# Mutating a minibinder against dTDP-4-dehydrorhamnose 3,5-epimerase

The target is dTDP-4-dehydrorhamnose 3,5-epimerase from Pseudomonadota, an enzyme of bacterial rhamnose biosynthesis.

Target sequence: MIEGVIKTDLTIVPMNTGSILHAYLKTQNAHIDIQEIYFSTIQHESIRAWKCHTQMTINLSVVSGSIKIAMIDGRKNSTSYLSIDEIILSQSPYFRLTIPPGIWYGFLGLTSPDSIICNIADLAHDPKEIMRKDYNDFDYTF

Starting binder, 64 residues: MTEAERQANKYMSLKRFKKRHYGEMTKEQQANIDKQMKEVKEIIIKALGSEEAYLKFKEEYMGD

Structure prediction before any mutation:
């Protein structure tokens, strides 16, 4: 696993009429200094890659559908420099993935209808701290 | 795409990263990328069922 990437198990409470998906519970998880929460979608077989934050830590969970996340460690001082991790996010199992700054990441949508991703960030959106690369810049295939 | 093919793509990406950057890595970074490549190769072999199947797959899919 890339150094500093963390999986945190999350709770789904089933009910007769549906379910409650917990996104963040302060008493059970490492503290997140929450600055922004948003939901995004990704279509089946669509790829959204590559982004790297220089300051933001992101916390991702999938509340509907399924995605494959690919991560490449871009931190030259990291023991895991240029390691690749691939993780599937869904409701089964249901967890939050914490990605520290300096890690390139991208998504592949695995299911239809569109998968829904919850992001809890410790920094509000700031284009000045975001690096981007085209999908093909890493010679990686999802 | 099969599991073996997905892992082979990952292996080939790591191999290209290693070729480009290995001389600039620390000993710990070198050990880490070598370990990851070994683990991925073992997953490919397991998915294919034998080392003999892997050698054929390597030639046909990975271009070796």
């Amino acid at each position: 696993m890339i150094e500093g990437v963390i999986k945190t198990d999350l709770t789904i409470v089933p009910m007769n009429t549906g379910s409650i998906l917990h996104a963040y519970l302060k008493t059970q998880n490492a503290h997140i200094d929450i600055q922004e929460i948003y939901f995004s979608t990704i279509q089946h077989e669509s790829i959204r890659a590559w982004k790297c934050h220089t300051q933001m830590t992101i916390n991702l969970s999938v509340v509907s559908g399924s995605i494959k996340i690919a991560m490449i460690d871009g931190r030259k001082n990291s023991t895991s420099y240029l390691s690749i991790d691939e993780i599937i996010l869904s409701q089964s199992p249901y967890f939050r993935l914490t990605i520290p700054p300096g890690i390139w990441y991208g998504f592949l949508g695995l299911t239809s209808p569109d998968s829904i991703i919850c992001n809890i960030a410790d920094l509000a959106h700031d284009p000045k701290e975001i690096m981007r690369k085209d999908y093909n810049d890493f010679d990686y295939t999802f | 795409m099969t599991e073996a093919e997905r892992q082979a793509n990952k292996y080939m990406s790591l191999k290209r990263f290693k070729k480009r950057h290995y001389g600039e890595m620390t000993k710990e970074q070198q050990a880490n990328i070598d370990k990851q490549m070994k683990e991925v190769k073992e997953i490919i072999i397991k998915a294919l069922g034998s080392e003999e199947a892997y050698l054929k797959f390597k030639e046909e899919y990975m271009g070796d």

The site on the target comprises strand residues Ile72 and Leu82 to Glu86, with loops running from Lys76 to Tyr81 and from Phe138 to Phe142. All structures and outcomes here are computed, and no binding has been measured.

Each design makes one mutation in the parent, the best binder so far.

## Glutamate in place of Gln36

Gln36, on the binder's second helix, rests against target Ser83 and hydrogen-bonds to the Ile84 backbone. Glutamate is predicted to be strongly deleterious, leaving no reliable binding pose. It has glutamine's shape but lacks the amide hydrogens, which the target backbone may need as a partner.

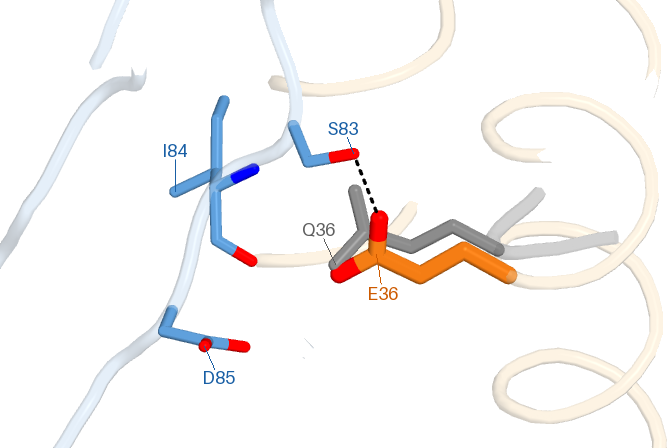
Glutamate (orange) in place of Gln36 (gray), with target Ser83, Ile84 and Asp85 (blue). Here and below, any dashes link polar atoms that lie close in one sampled model; the description keeps to bonds found in a majority of the models.

## Isoleucine in place of His21

His21, on the binder's first helix, lies against target Leu82. The mutation is computed to be unfavorable. Isoleucine reaches both Tyr81 and Leu82, but binder Met25 loses Tyr81, so the new contact may come at a neighbor's expense.

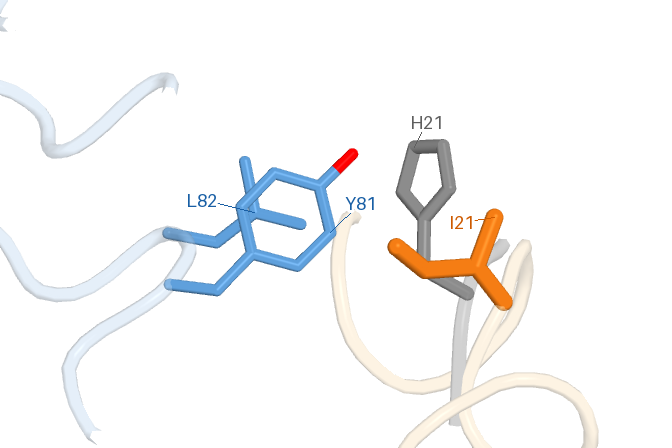
Isoleucine in place of His21, with target Tyr81 and Leu82.

## Arginine in place of Glu28

Binder Glu28, on the second helix, only grazes target Thr79. Reversing its charge is predicted to be neutral, and the parent is kept. Arginine makes the same marginal contact, suggesting that charge matters little here.

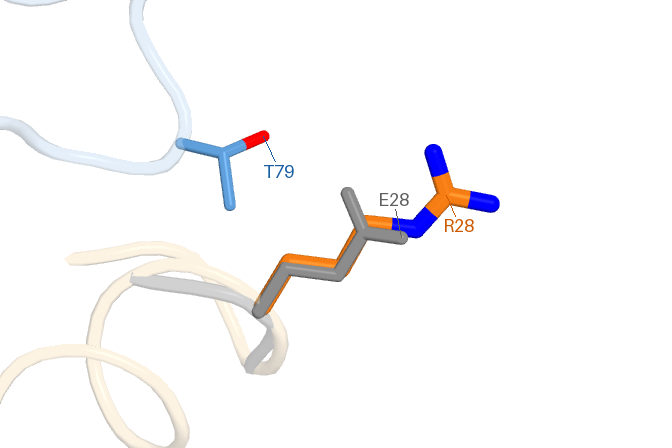
Arginine in place of Glu28, beside target Thr79.

## Valine in place of Ile33

Ile33, on the binder's second helix, is just within reach of target Leu82. Valine is computed to be unfavorable. It brushes Tyr81 instead, while binder Glu28 and Asn32 gain contacts with target Thr79, and Gln36 gains a hydrogen bond to Ser83. These gains do not explain the result, though a smaller side chain may leave a gap.

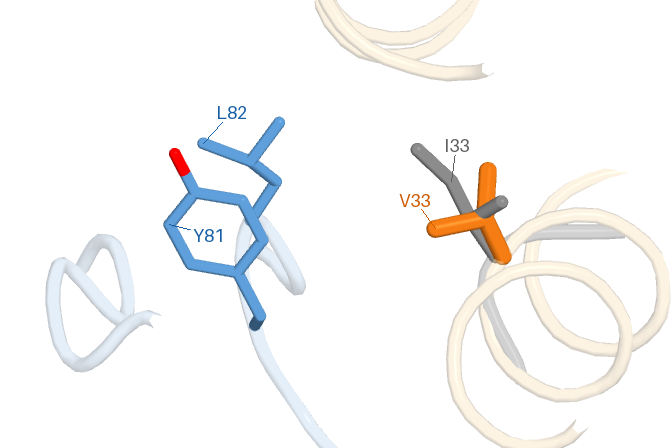
Valine in place of Ile33, with target Tyr81 and Leu82.

## Methionine in place of Gln36

The parent's Gln36 touches target Ser83 and bonds to the backbone of Ile84. With methionine, the change is computed to be highly unfavorable, and the binder's placement becomes uncertain. Similar length apparently cannot make up for the missing amide.

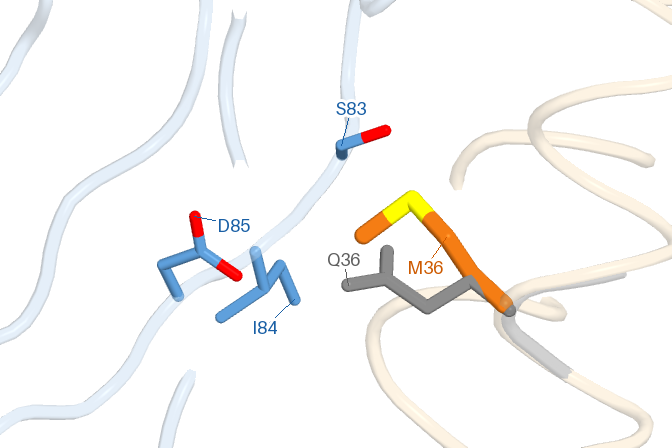
Methionine in place of Gln36, overlaid on the parent's pose, with target Ser83, Ile84 and Asp85.

## Phenylalanine in place of Asn9

From the binder's first helix, Asn9 meets target loop residue Thr141. Phenylalanine is predicted to be severely deleterious, with no well-defined complex. The ring may be too bulky to sit beside this loop.

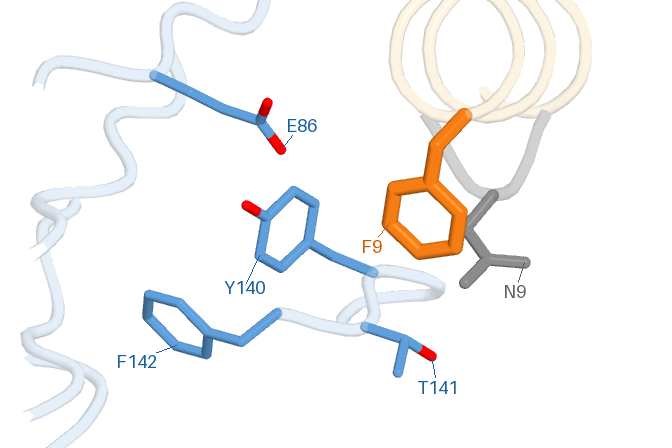
Phenylalanine in place of Asn9, with target Glu86, Tyr140, Thr141 and Phe142.

## Serine in place of Gln29

Gln29, on the binder's second helix, hydrogen-bonds to the target backbone at Lys76 and Ser78 and nestles against Ser78, Thr79 and Tyr81. Serine is computed to be very unfavorable, and the model cannot place the binder reliably. The side chain is probably too short to reach the loop's backbone.

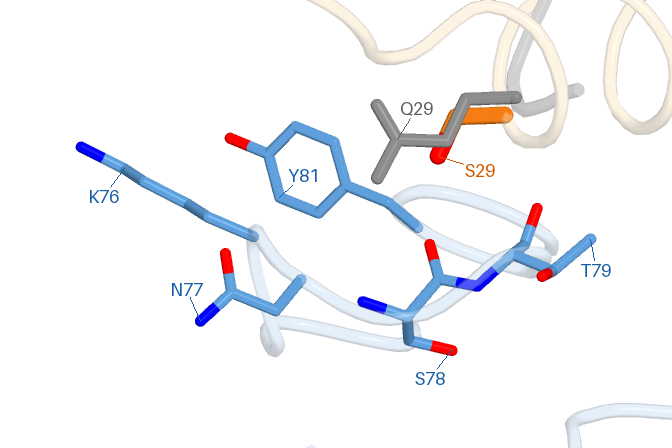
Serine in place of Gln29, overlaid on the parent's pose, with target Lys76 to Thr79 and Tyr81.

## Aspartate in place of Asn32

Binder Asn32, also on the second helix, leans on target Thr79 and hydrogen-bonds to Ser83. This mutation is predicted to be strongly deleterious, and no dependable pose emerges. Since the size hardly changes, the likely cause is the lost hydrogen-bond donor or a partly buried negative charge.

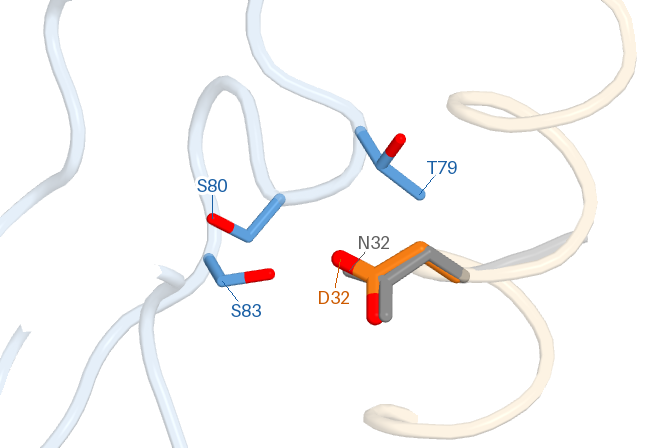
Aspartate in place of Asn32, overlaid on the parent's pose, with target Thr79, Ser80 and Ser83.

## Isoleucine in place of Gln36

Binder Gln36 meets the target strand at Ser83 and the Ile84 backbone. Isoleucine is predicted to be highly deleterious, leaving the docking unresolved. Like glutamate and methionine, it has no side-chain hydrogen-bond donor, which points to the amide as the useful feature.

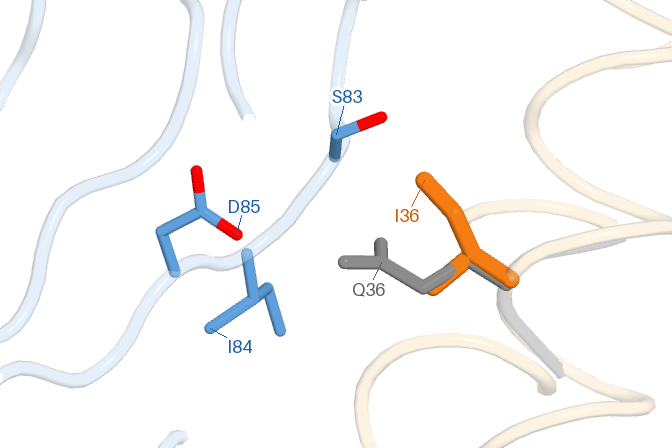
Isoleucine in place of Gln36, overlaid on the parent's pose, with target Ser83, Ile84 and Asp85.

## Isoleucine in place of Leu14

Leu14, on the binder's first helix, makes a hydrophobic contact with target Ile84. Its isomer is computed to be unfavorable. That contact survives, but binder Asn9 loses target Thr141. Branching close to the backbone suits helices less well and may shift this one.

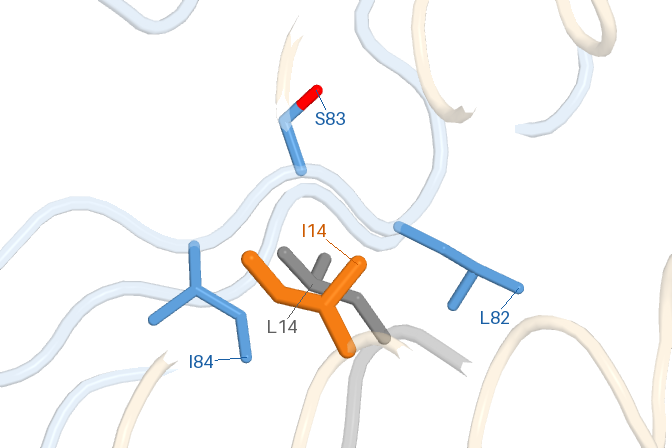
Isoleucine in place of Leu14, with target Leu82, Ser83 and Ile84.

## Methionine in place of Ile33

Binder Ile33 has only a glancing contact with target Leu82. Methionine is predicted to be beneficial, and this design becomes the parent. Its contact with Leu82 is just as faint, so the interface offers no clear explanation. A flexible, unbranched side chain may fit better within the binder.

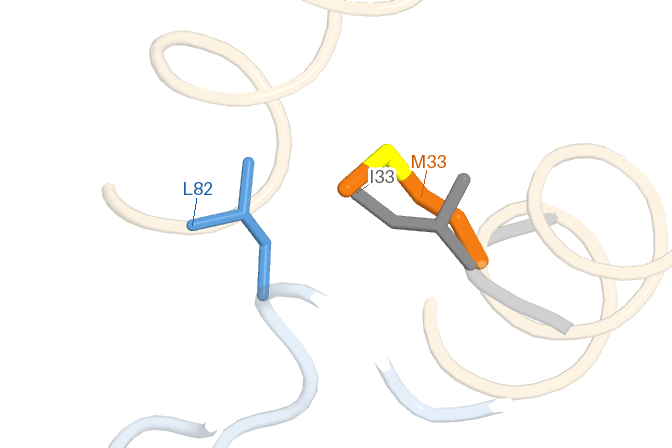
Methionine in place of Ile33, beside target Leu82.

## Methionine in place of Gln29

In the new parent, Gln29 bonds to the backbone of target Lys76 and Ser78 and touches Thr79 and Tyr81. Methionine is computed to be strongly unfavorable, giving no settled pose. Taken with the serine design, this suggests that the position needs both reach and a polar tip.

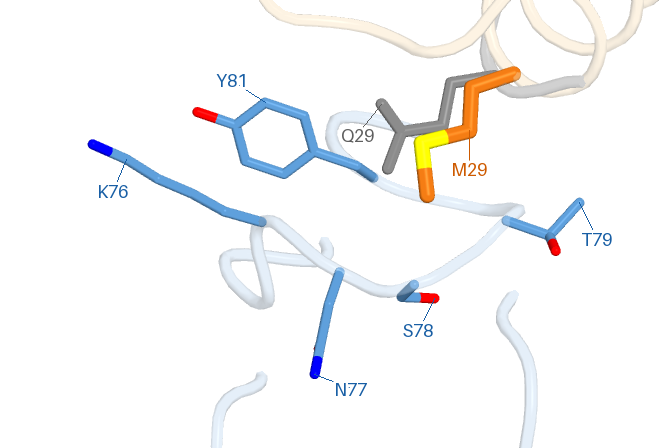
Methionine in place of Gln29, overlaid on the parent's pose, with target Lys76 to Thr79 and Tyr81.

## Phenylalanine in place of Met33

The parent's Met33 skims target Leu82. An aromatic ring here is predicted to be severely deleterious. It only brushes Tyr81 and Leu82. Binder Lys10 gains a salt bridge to target Asp85 but stops packing against Ile84, while binder Asn9 and Met25 lose Thr141 and Tyr81, respectively. The rigid ring may push the helices out of position, whereas methionine can adapt and valine may be too small.

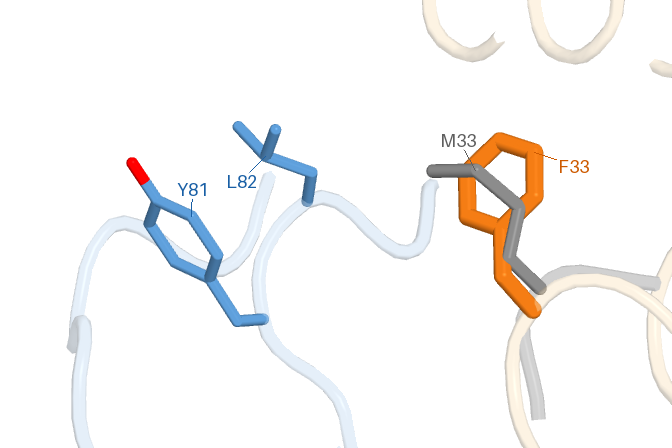
Phenylalanine in place of Met33, with target Tyr81 and Leu82.

## Serine in place of Met25

Met25, in the loop between the binder's first and second helices, covers target Tyr81 and Leu82. The change to serine is computed to be unfavorable. Serine keeps no consistent contact with the target, probably because it is too small and polar for this hydrophobic patch.

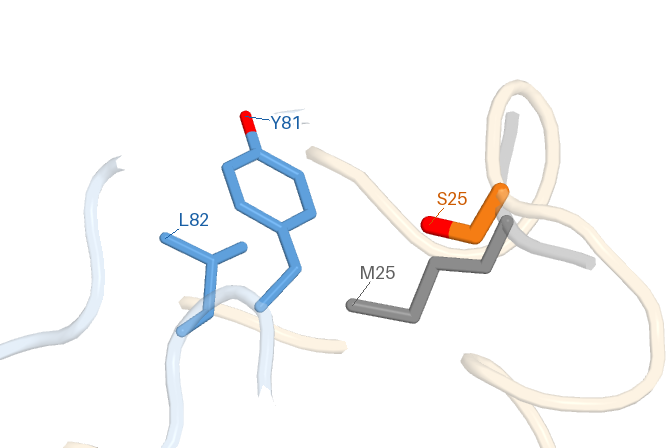
Serine in place of Met25, with target Tyr81 and Leu82.

## Tyrosine in place of Arg16

Arg16, on the binder's first helix, lies along target Asp139, forming a salt bridge with it and a hydrogen bond to its backbone. Tyrosine is predicted to be strongly deleterious. It still touches Asp139, but the salt bridge and hydrogen bond disappear, which likely accounts for the cost.

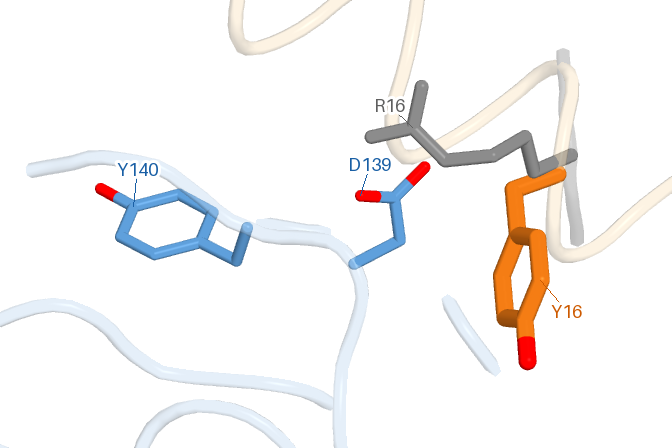
Tyrosine in place of Arg16, with target Asp139 and Tyr140.

## Alanine in place of Ser13

Binder Ser13, on the first helix, hydrogen-bonds to the backbone of target Asp139. Alanine is computed to be favorable and is carried forward. It gives up that bond and sits against target Tyr140. The nonpolar contact and alanine's preference for helices may outweigh the loss.

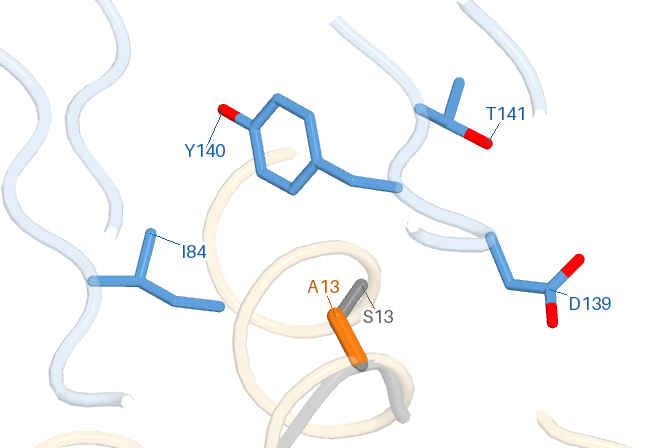
Alanine in place of Ser13, with target Ile84, Asp139, Tyr140 and Thr141.

## The best design

The best design carries alanine in place of Ser13 and methionine in place of Ile33. Relative to the start, the pair is computed to be strongly favorable, and the predicted interface is well defined.

Final sequence: MTEAERQANKYMALKRFKKRHYGEMTKEQQANMDKQMKEVKEIIIKALGSEEAYLKFKEEYMGD

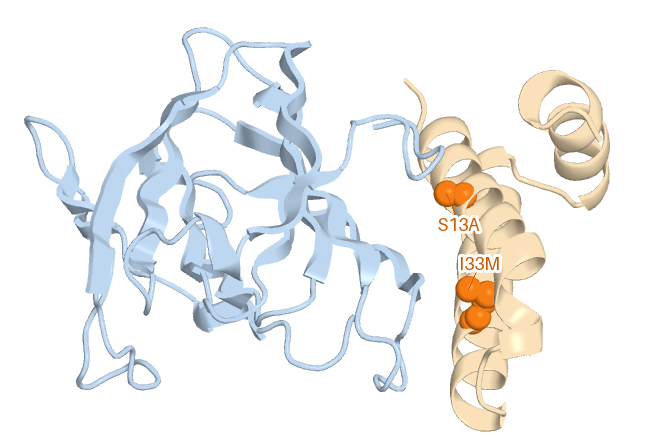
The final complex, with the target pale blue, the binder pale orange, and the Ala13 and Met33 side chains as orange spheres.

## What this target wants from a binder

The predictions favor neutral amides along the binder's second helix: Gln29 for the target backbone at Lys76 and Ser78, Asn32 for Ser83, and Gln36 for the Ile84 backbone. Every replacement tried at these positions is computed to be strongly unfavorable.

The modelled interface also covers the target's hydrophobic surface. Binder Leu14 and Lys10 lie on Ile84, His21 on Leu82, and Met25 on Tyr81 and Leu82. Binder Phe17 spans Ile72, Leu82, Ile84 and Phe138, although neither it nor Lys10 is tested by mutation.

At the target's C-terminal loop, the predictions favor compact binder residues, Asn9 by Thr141 and Ala13 by Tyr140, with arginine facing Asp139. In the final model, binder Arg16 holds the Asp139 backbone and Arg20 supplies the salt bridge. At the margins of the interface, flexible methionine is the best residue tried at binder position 33, and position 28 tolerates either charge.

The predictions argue against aromatic rings at binder positions 9, 16 and 33, acids at 32 and 36, serine at 25 and 29, nonpolar replacements at 29 and 36, isoleucine at 14 and 21, and valine at 33.